The target is holo-acyl carrier protein synthase from Malacoplasma penetrans.

Target sequence: MNYKMEKTINKPNFNIGIDVTKIDYFVNKSDKFIKRLLTDNEYNQYLKIDNNLKPRFLASRWALKEATFKAINEFHKIFFINIEFIKNDNNSYTCTTFKNVKVSISYDGNQVFATAIYLN

Starting minibinder: GKEEAENVLVNLMYLVHRRYFPGEKGKLPDLIDVVLNVDVNNPDQIAEAASKMSPREREIYAVFLVLAVKVAKADDEEERRRQ

Here is the predicted structure of the unmutated complex.
Amino acid sequence: MNYKMEKTINKPNFNIGIDVTKIDYFVNKSDKFIKRLLTDNEYNQYLKIDNNLKPRFLASRWALKEATFKAINEFHKIFFINIEFIKNDNNSYTCTTFKNVKVSISYDGNQVFATAIYLN
Amino acid sequence: GKEEAENVLVNLMYLVHRRYFPGEKGKLPDLIDVVLNVDVNNPDQIAEAASKMSPREREIYAVFLVLAVKVAKADDEEERRRQ
């Protein structure tokens, strides 16, 4: 299906997004890059992470934002960097930007896998 | 403001890269980092950034390098007015 034509079709009851990225894509990033990628709340969490885990933090937020953007892009006009996630005490993630988005994340070595379900 | 213009720039780079270079996801974070850190007063840095791009990437991303320079210059002028 042509992505331009999908914008005129009836909205489904749900939509799905998925993203896979690599932790190594996010090593040695400048503070300016980090501050544009992360919301203020996410940046505050980032500052608390051990330095050796910071690339994984960036990769996880990129993957969650992109997966969610793919799920909601037909319904909402938003910059993917503005979609915010908070990691809960039980290691799950909550999207604070959209209450009707649920996400999950998994890691395998250098890879990060994110899924998002938008419940219209 | 400068932060809002940078957010627009990053989002446009994401959308363009996703459409034209879907198999090259690893380059986008590096390209964003480069564009956000361009020093408008250092033409060698701009040329070095362009040299890291393929000819096709240069055609598509040249606009974003120009926009990054304009954003940096607008910020400098706004800062001077506040002094």

All structures and binding effects here are predictions rather than measurements, and they may be mistaken.

The first design, P29N, was predicted to be very damaging. In the binder's second helix, proline had rested against the target's F26, F33 and W62. Asparagine lost W62, while a backbone hydrogen bond to target K29 appeared and binder K25 reached target Y25 and E66. A polar amide probably suited these aromatic surroundings poorly. The starting design remained the reference.

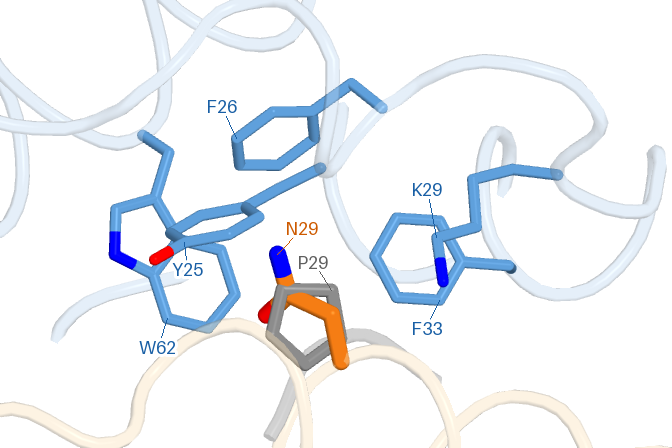
P29N beside target Y25, F26, K29, F33 and W62, with the old side chain gray, the new one orange and target residues blue. These views use one predicted model apiece and draw its polar contacts as dashes; the text follows the consensus of the predictions, so the two can differ.

L36V, further along that helix, was predicted to be damaging and was dropped. Valine kept leucine's backbone hydrogen bond to target K32 and its packing on R36, and added packing on K32 and F33. The contacts did not explain the loss, though valine's weaker preference for helices may have contributed.

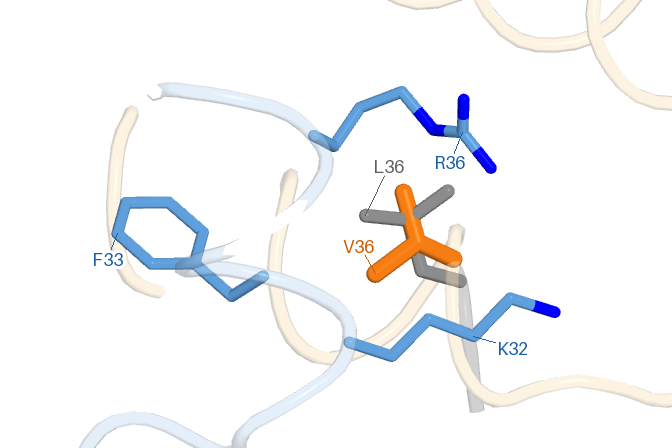
L36V with target K32, F33 and R36.

The prediction for G26V was severely damaging. This second-helix glycine had only grazed target Y25, and with valine the complex could not be modelled reliably. There may have been too little room for a branched side chain, so glycine stayed.

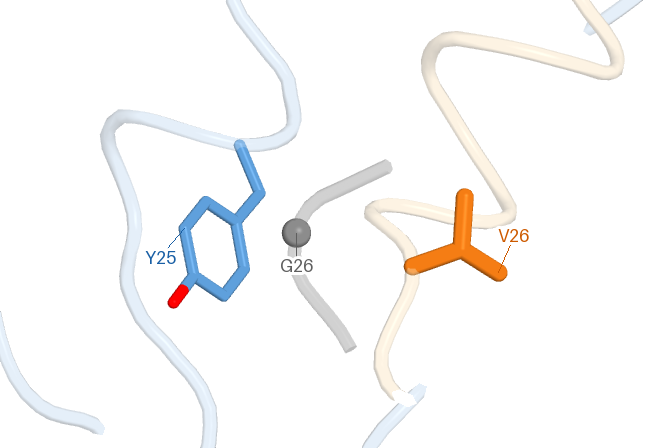
G26V laid onto the reference pose, near target Y25.

I32T was expected to be highly damaging. From the second helix, isoleucine had lain against target F33 and W62, whereas threonine left the binder's placement uncertain. A smaller side chain bearing a hydroxyl plausibly covered those rings less well, and the reference was unchanged.

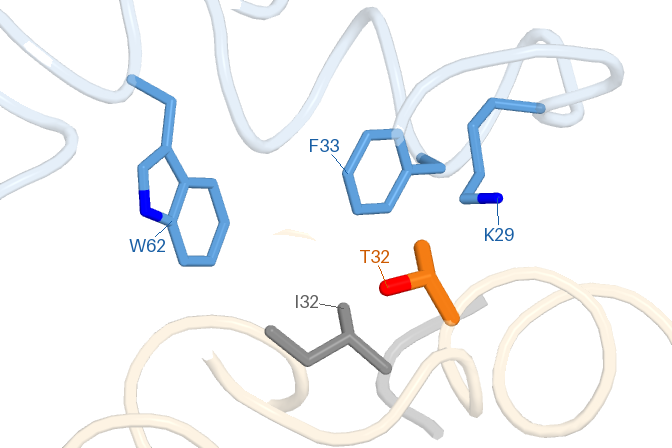
I32T laid onto the reference pose, with target K29, F33 and W62.

N7D, in the first helix, was predicted to be advantageous. Asparagine's hydrogen bond to target R36 became a salt bridge, while packing on target F79 and I81 survived. Aspartate has nearly the same shape, so the likely benefit was a complementary charge that fitted the existing space. This design became the reference.

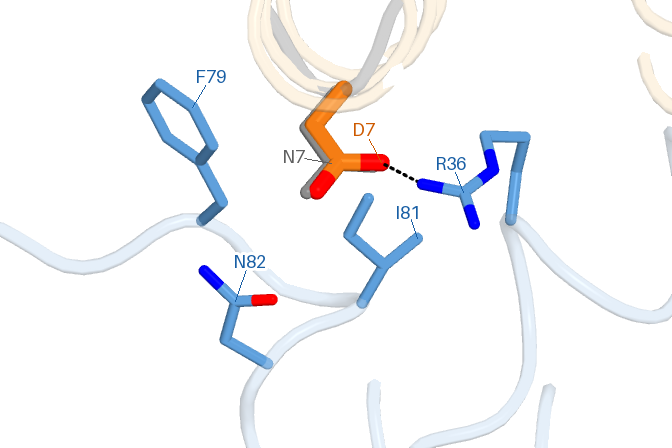
N7D among target R36, F79, I81 and N82.

For R18Q, the predicted effect was damaging. The first-helix arginine had made only glancing contact with target F69, K70 and N73, and glutamine hydrogen-bonded to target E66 instead. The contacts gave no clear reason for the decline, and arginine was retained.

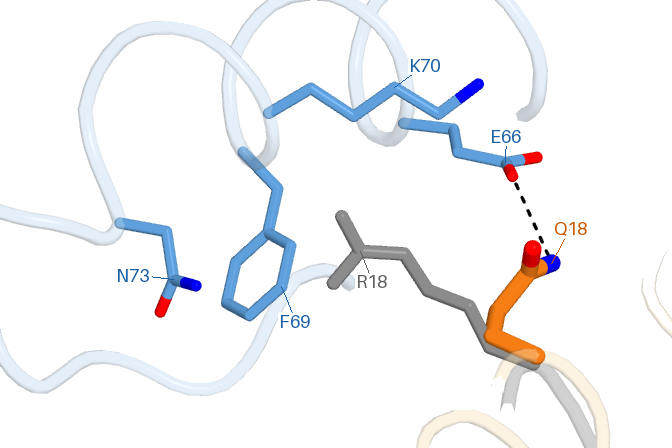
R18Q with target E66, F69, K70 and N73.

V69I was predicted to be tolerated, making no appreciable difference. Neither residue at this fourth-helix position kept up any contact with the target, consistent with a neutral result for so conservative a swap. It was not carried forward.

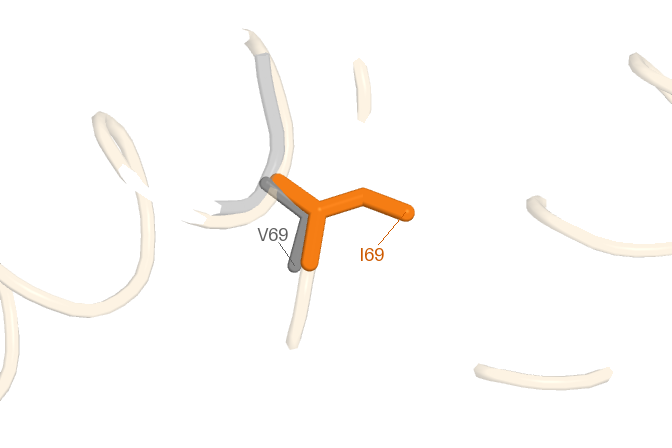
V69I, with no target residue close enough to be drawn.

D75F, also in the fourth helix, was predicted to be strongly advantageous. Neither aspartate nor phenylalanine had a lasting contact with the target. Elsewhere, binder E6 gained packing on target K32 and R36, and binder D33 on target S30, while binder P29 lost target W62. The swap may have acted through the binder's own fold, but the contacts did not establish how. It joined N7D in the reference.

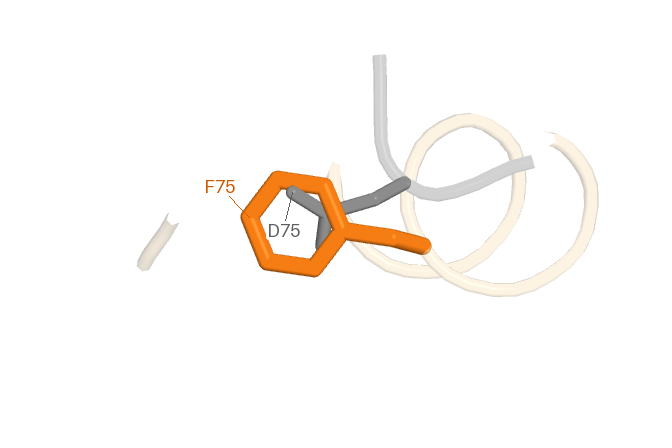
D75F, with the old binder laid onto the new pose and no target residue close enough to be drawn.

A heavily damaging effect was predicted for N11M. In the first helix, asparagine had packed on target F79 and hydrogen-bonded to the backbone of F80. Methionine gave no dependable model of the complex, perhaps because it could not supply that bond, and it was discarded.

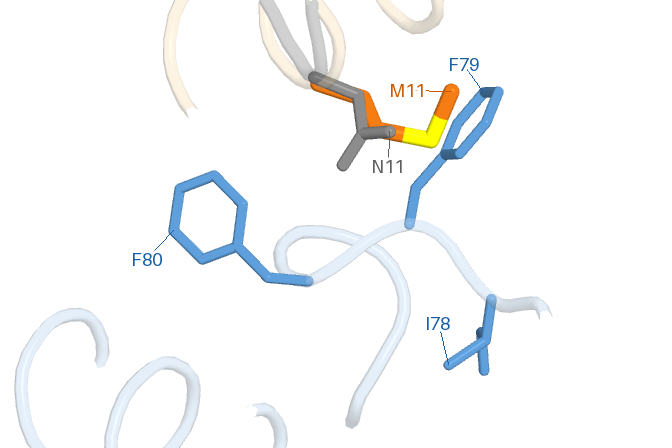
N11M laid onto the reference pose, with target I78, F79 and F80.

N11H was predicted to be tolerated, about level with the reference. Histidine preserved the bond to target F80's backbone and the packing on F79, and also leaned on F69 and F80. Together with the methionine result, this suggested that hydrogen bonding mattered more here than extra packing. The reference kept asparagine.

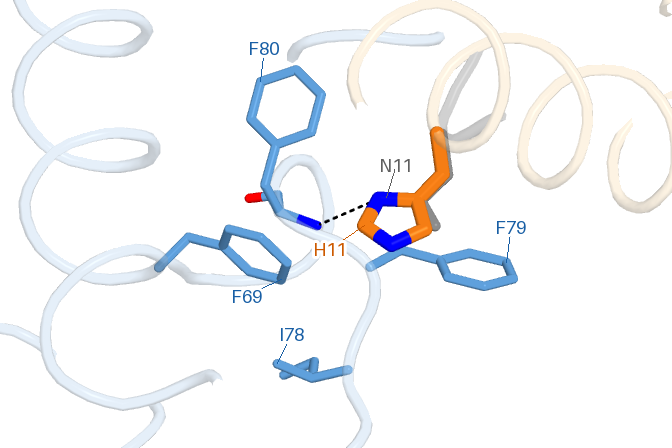
N11H beside target F69, I78, F79 and F80.

R18L was computed to be very damaging and was set aside. Although arginine had merely brushed target F69, K70 and N73, leucine produced no trustworthy binding arrangement. A purely hydrophobic group may have been ill suited to this partly polar spot, though such faint contacts could not account for the size of the effect.

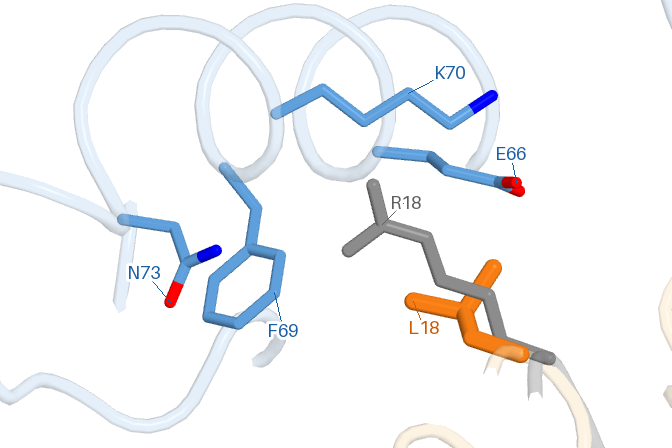
R18L with target E66, F69, K70 and N73.

With K25S, the prediction was damaging. The second-helix lysine had formed a salt bridge with target D19 and a hydrogen bond to the backbone of V20, despite lying near the like-charged K70. Serine held no persistent contact. Binder P29 regained target W62, and binder V10 lost target I81. Lysine's reach and charge apparently outweighed any repulsion, and it stayed.

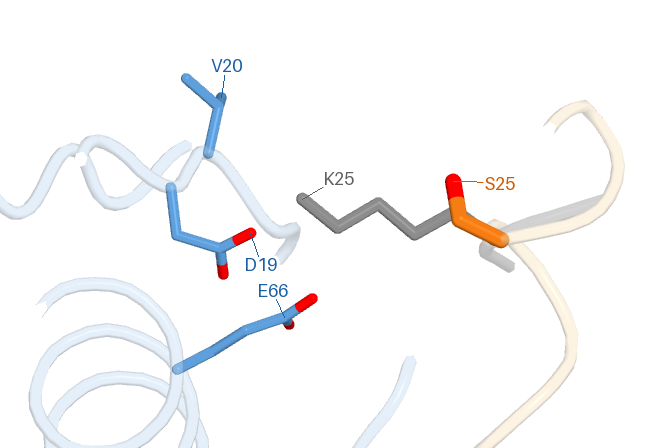
K25S with target D19, V20 and E66.

D7Q was predicted to be severely damaging. Aspartate's salt bridge to target R36 and its packing on F79 and I81 disappeared, and the binder adopted a different pose in which glutamine had no stable partner. Since neutral asparagine had supported the original pose, the added length probably mattered as well as the lost charge. Aspartate remained.

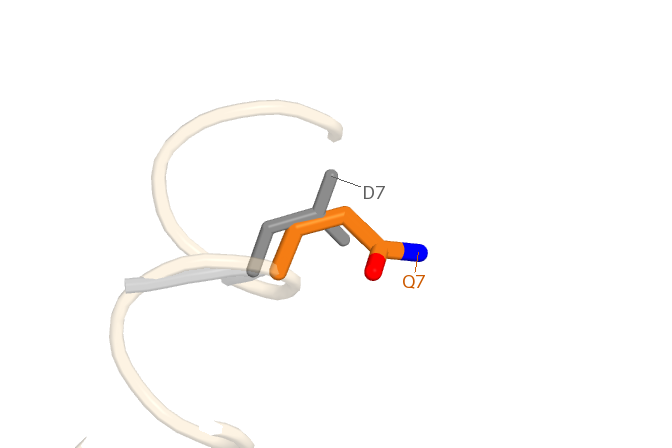
D7Q, with the old binder laid onto the new pose and no target residue close enough to be drawn.

The neighbouring swap E6K was expected to be highly damaging. Glutamate had packed against target K32 and R36 and formed salt bridges with both. With lysine, the binder sat differently and this position lost its hold on the target. Repulsion from that basic patch was the likely cause, and the swap was not kept.

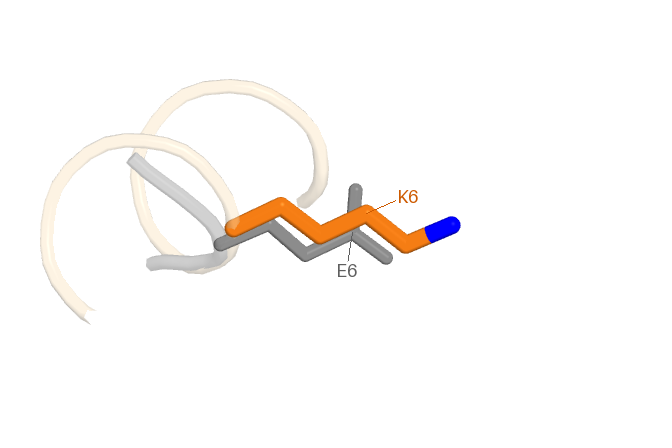
E6K, with the old binder laid onto the new pose and no target residue close enough to be drawn.

P29I was predicted to be advantageous. Proline in the reference touched target F26 and F33, and isoleucine extended that packing to Y25, K29 and W62. Binder K25 also gained packing on target Y25 and a salt bridge to E66, and no longer lay close to K70. The Y25 and E66 gains had accompanied P29N too, so a better hydrophobic fit among the rings seemed the likelier explanation. This design became the reference.

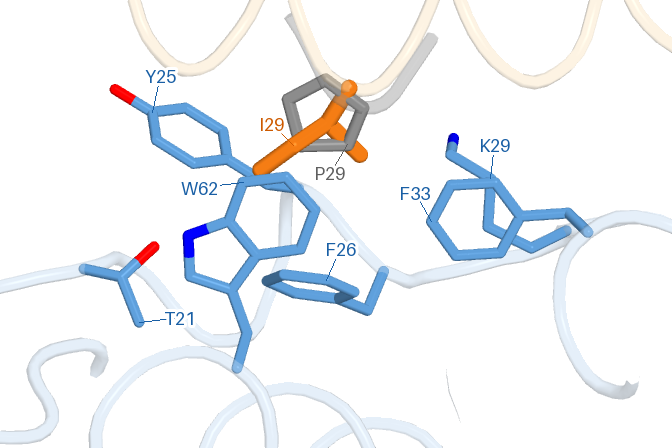
P29I among target T21, Y25, F26, K29, F33 and W62.

At the same position, I29W was predicted to be very damaging. Tryptophan still met target Y25, F26, F33 and W62 but lost K29. Binder E3 gained a backbone hydrogen bond to target R36 and binder Y14 reached target W62, while binder V10, K25 and I32 lost their packing on target I81, Y25 and W62, respectively. The bulky ring seemed to displace its neighbours, and isoleucine was retained.

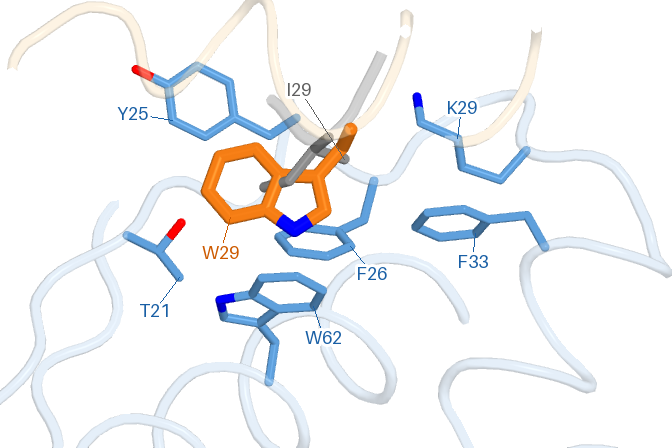
I29W among target T21, Y25, F26, K29, F33 and W62.

R18Y was predicted to be tolerated, with essentially no net change. Tyrosine packed on target K70 in place of arginine's faint contacts, while binder I29 lost target K29. Given the glutamine and leucine results, this position may favor a large side chain with a polar tip. The swap was not adopted.

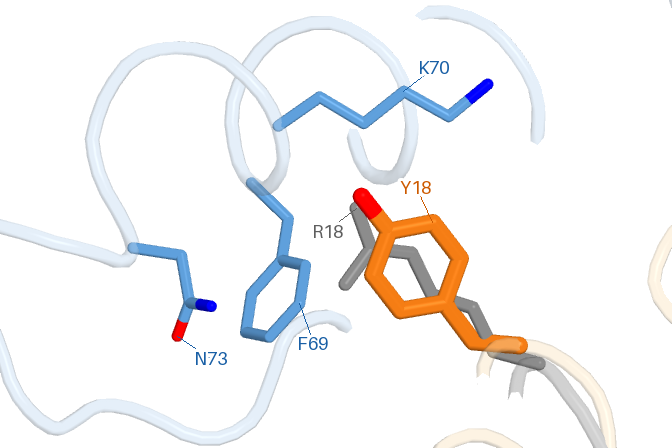
R18Y beside target F69, K70 and N73.

The best design overall carried N7D + P29I + D75F. It was predicted to bind far better than the starting design, with a confidently modelled interface.

Final sequence: GKEEAEDVLVNLMYLVHRRYFPGEKGKLIDLIDVVLNVDVNNPDQIAEAASKMSPREREIYAVFLVLAVKVAKAFDEEERRRQ

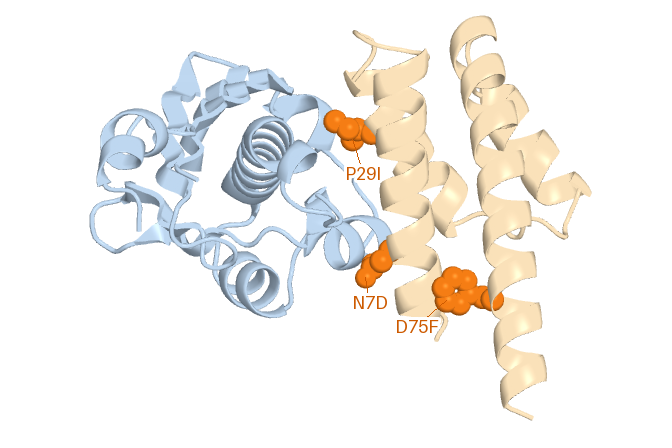
The whole final complex, with the target pale blue, the binder pale orange and the side chains that differ from the start as orange spheres.

For this target, the predictions favor an interface carried by the binder's first two helices. On the first, they favor acidic residues facing target K32 and R36: glutamate at binder position 6 and the short aspartate at 7. Position 11 appears to need a hydrogen bond to the backbone of target F80, which asparagine or histidine can supply. Arginine or tyrosine suits position 18. Binder Y14, which bonds to target E66 and packs on F69 and F80, was never varied.

On the second helix, they favor lysine at binder position 25, reaching target D19 and E66, glycine at 26 and leucine at 36. Medium-sized hydrophobic side chains suit the target's aromatic patch around F26, F33 and W62, with isoleucine preferred at both 29 and 32. Binder D30, D33 and N37 make polar contacts with target K29 or S30, but were also untested. Away from the interface, phenylalanine at 75 is strongly favored for reasons that remain unclear.

The predictions argue against positive charge at binder position 6, a longer neutral side chain at 7, methionine at 11, and glutamine or leucine at 18. They also disfavor shortening 25, placing valine at 26 or 36, introducing small polar residues at 29 or 32, and crowding 29 with tryptophan.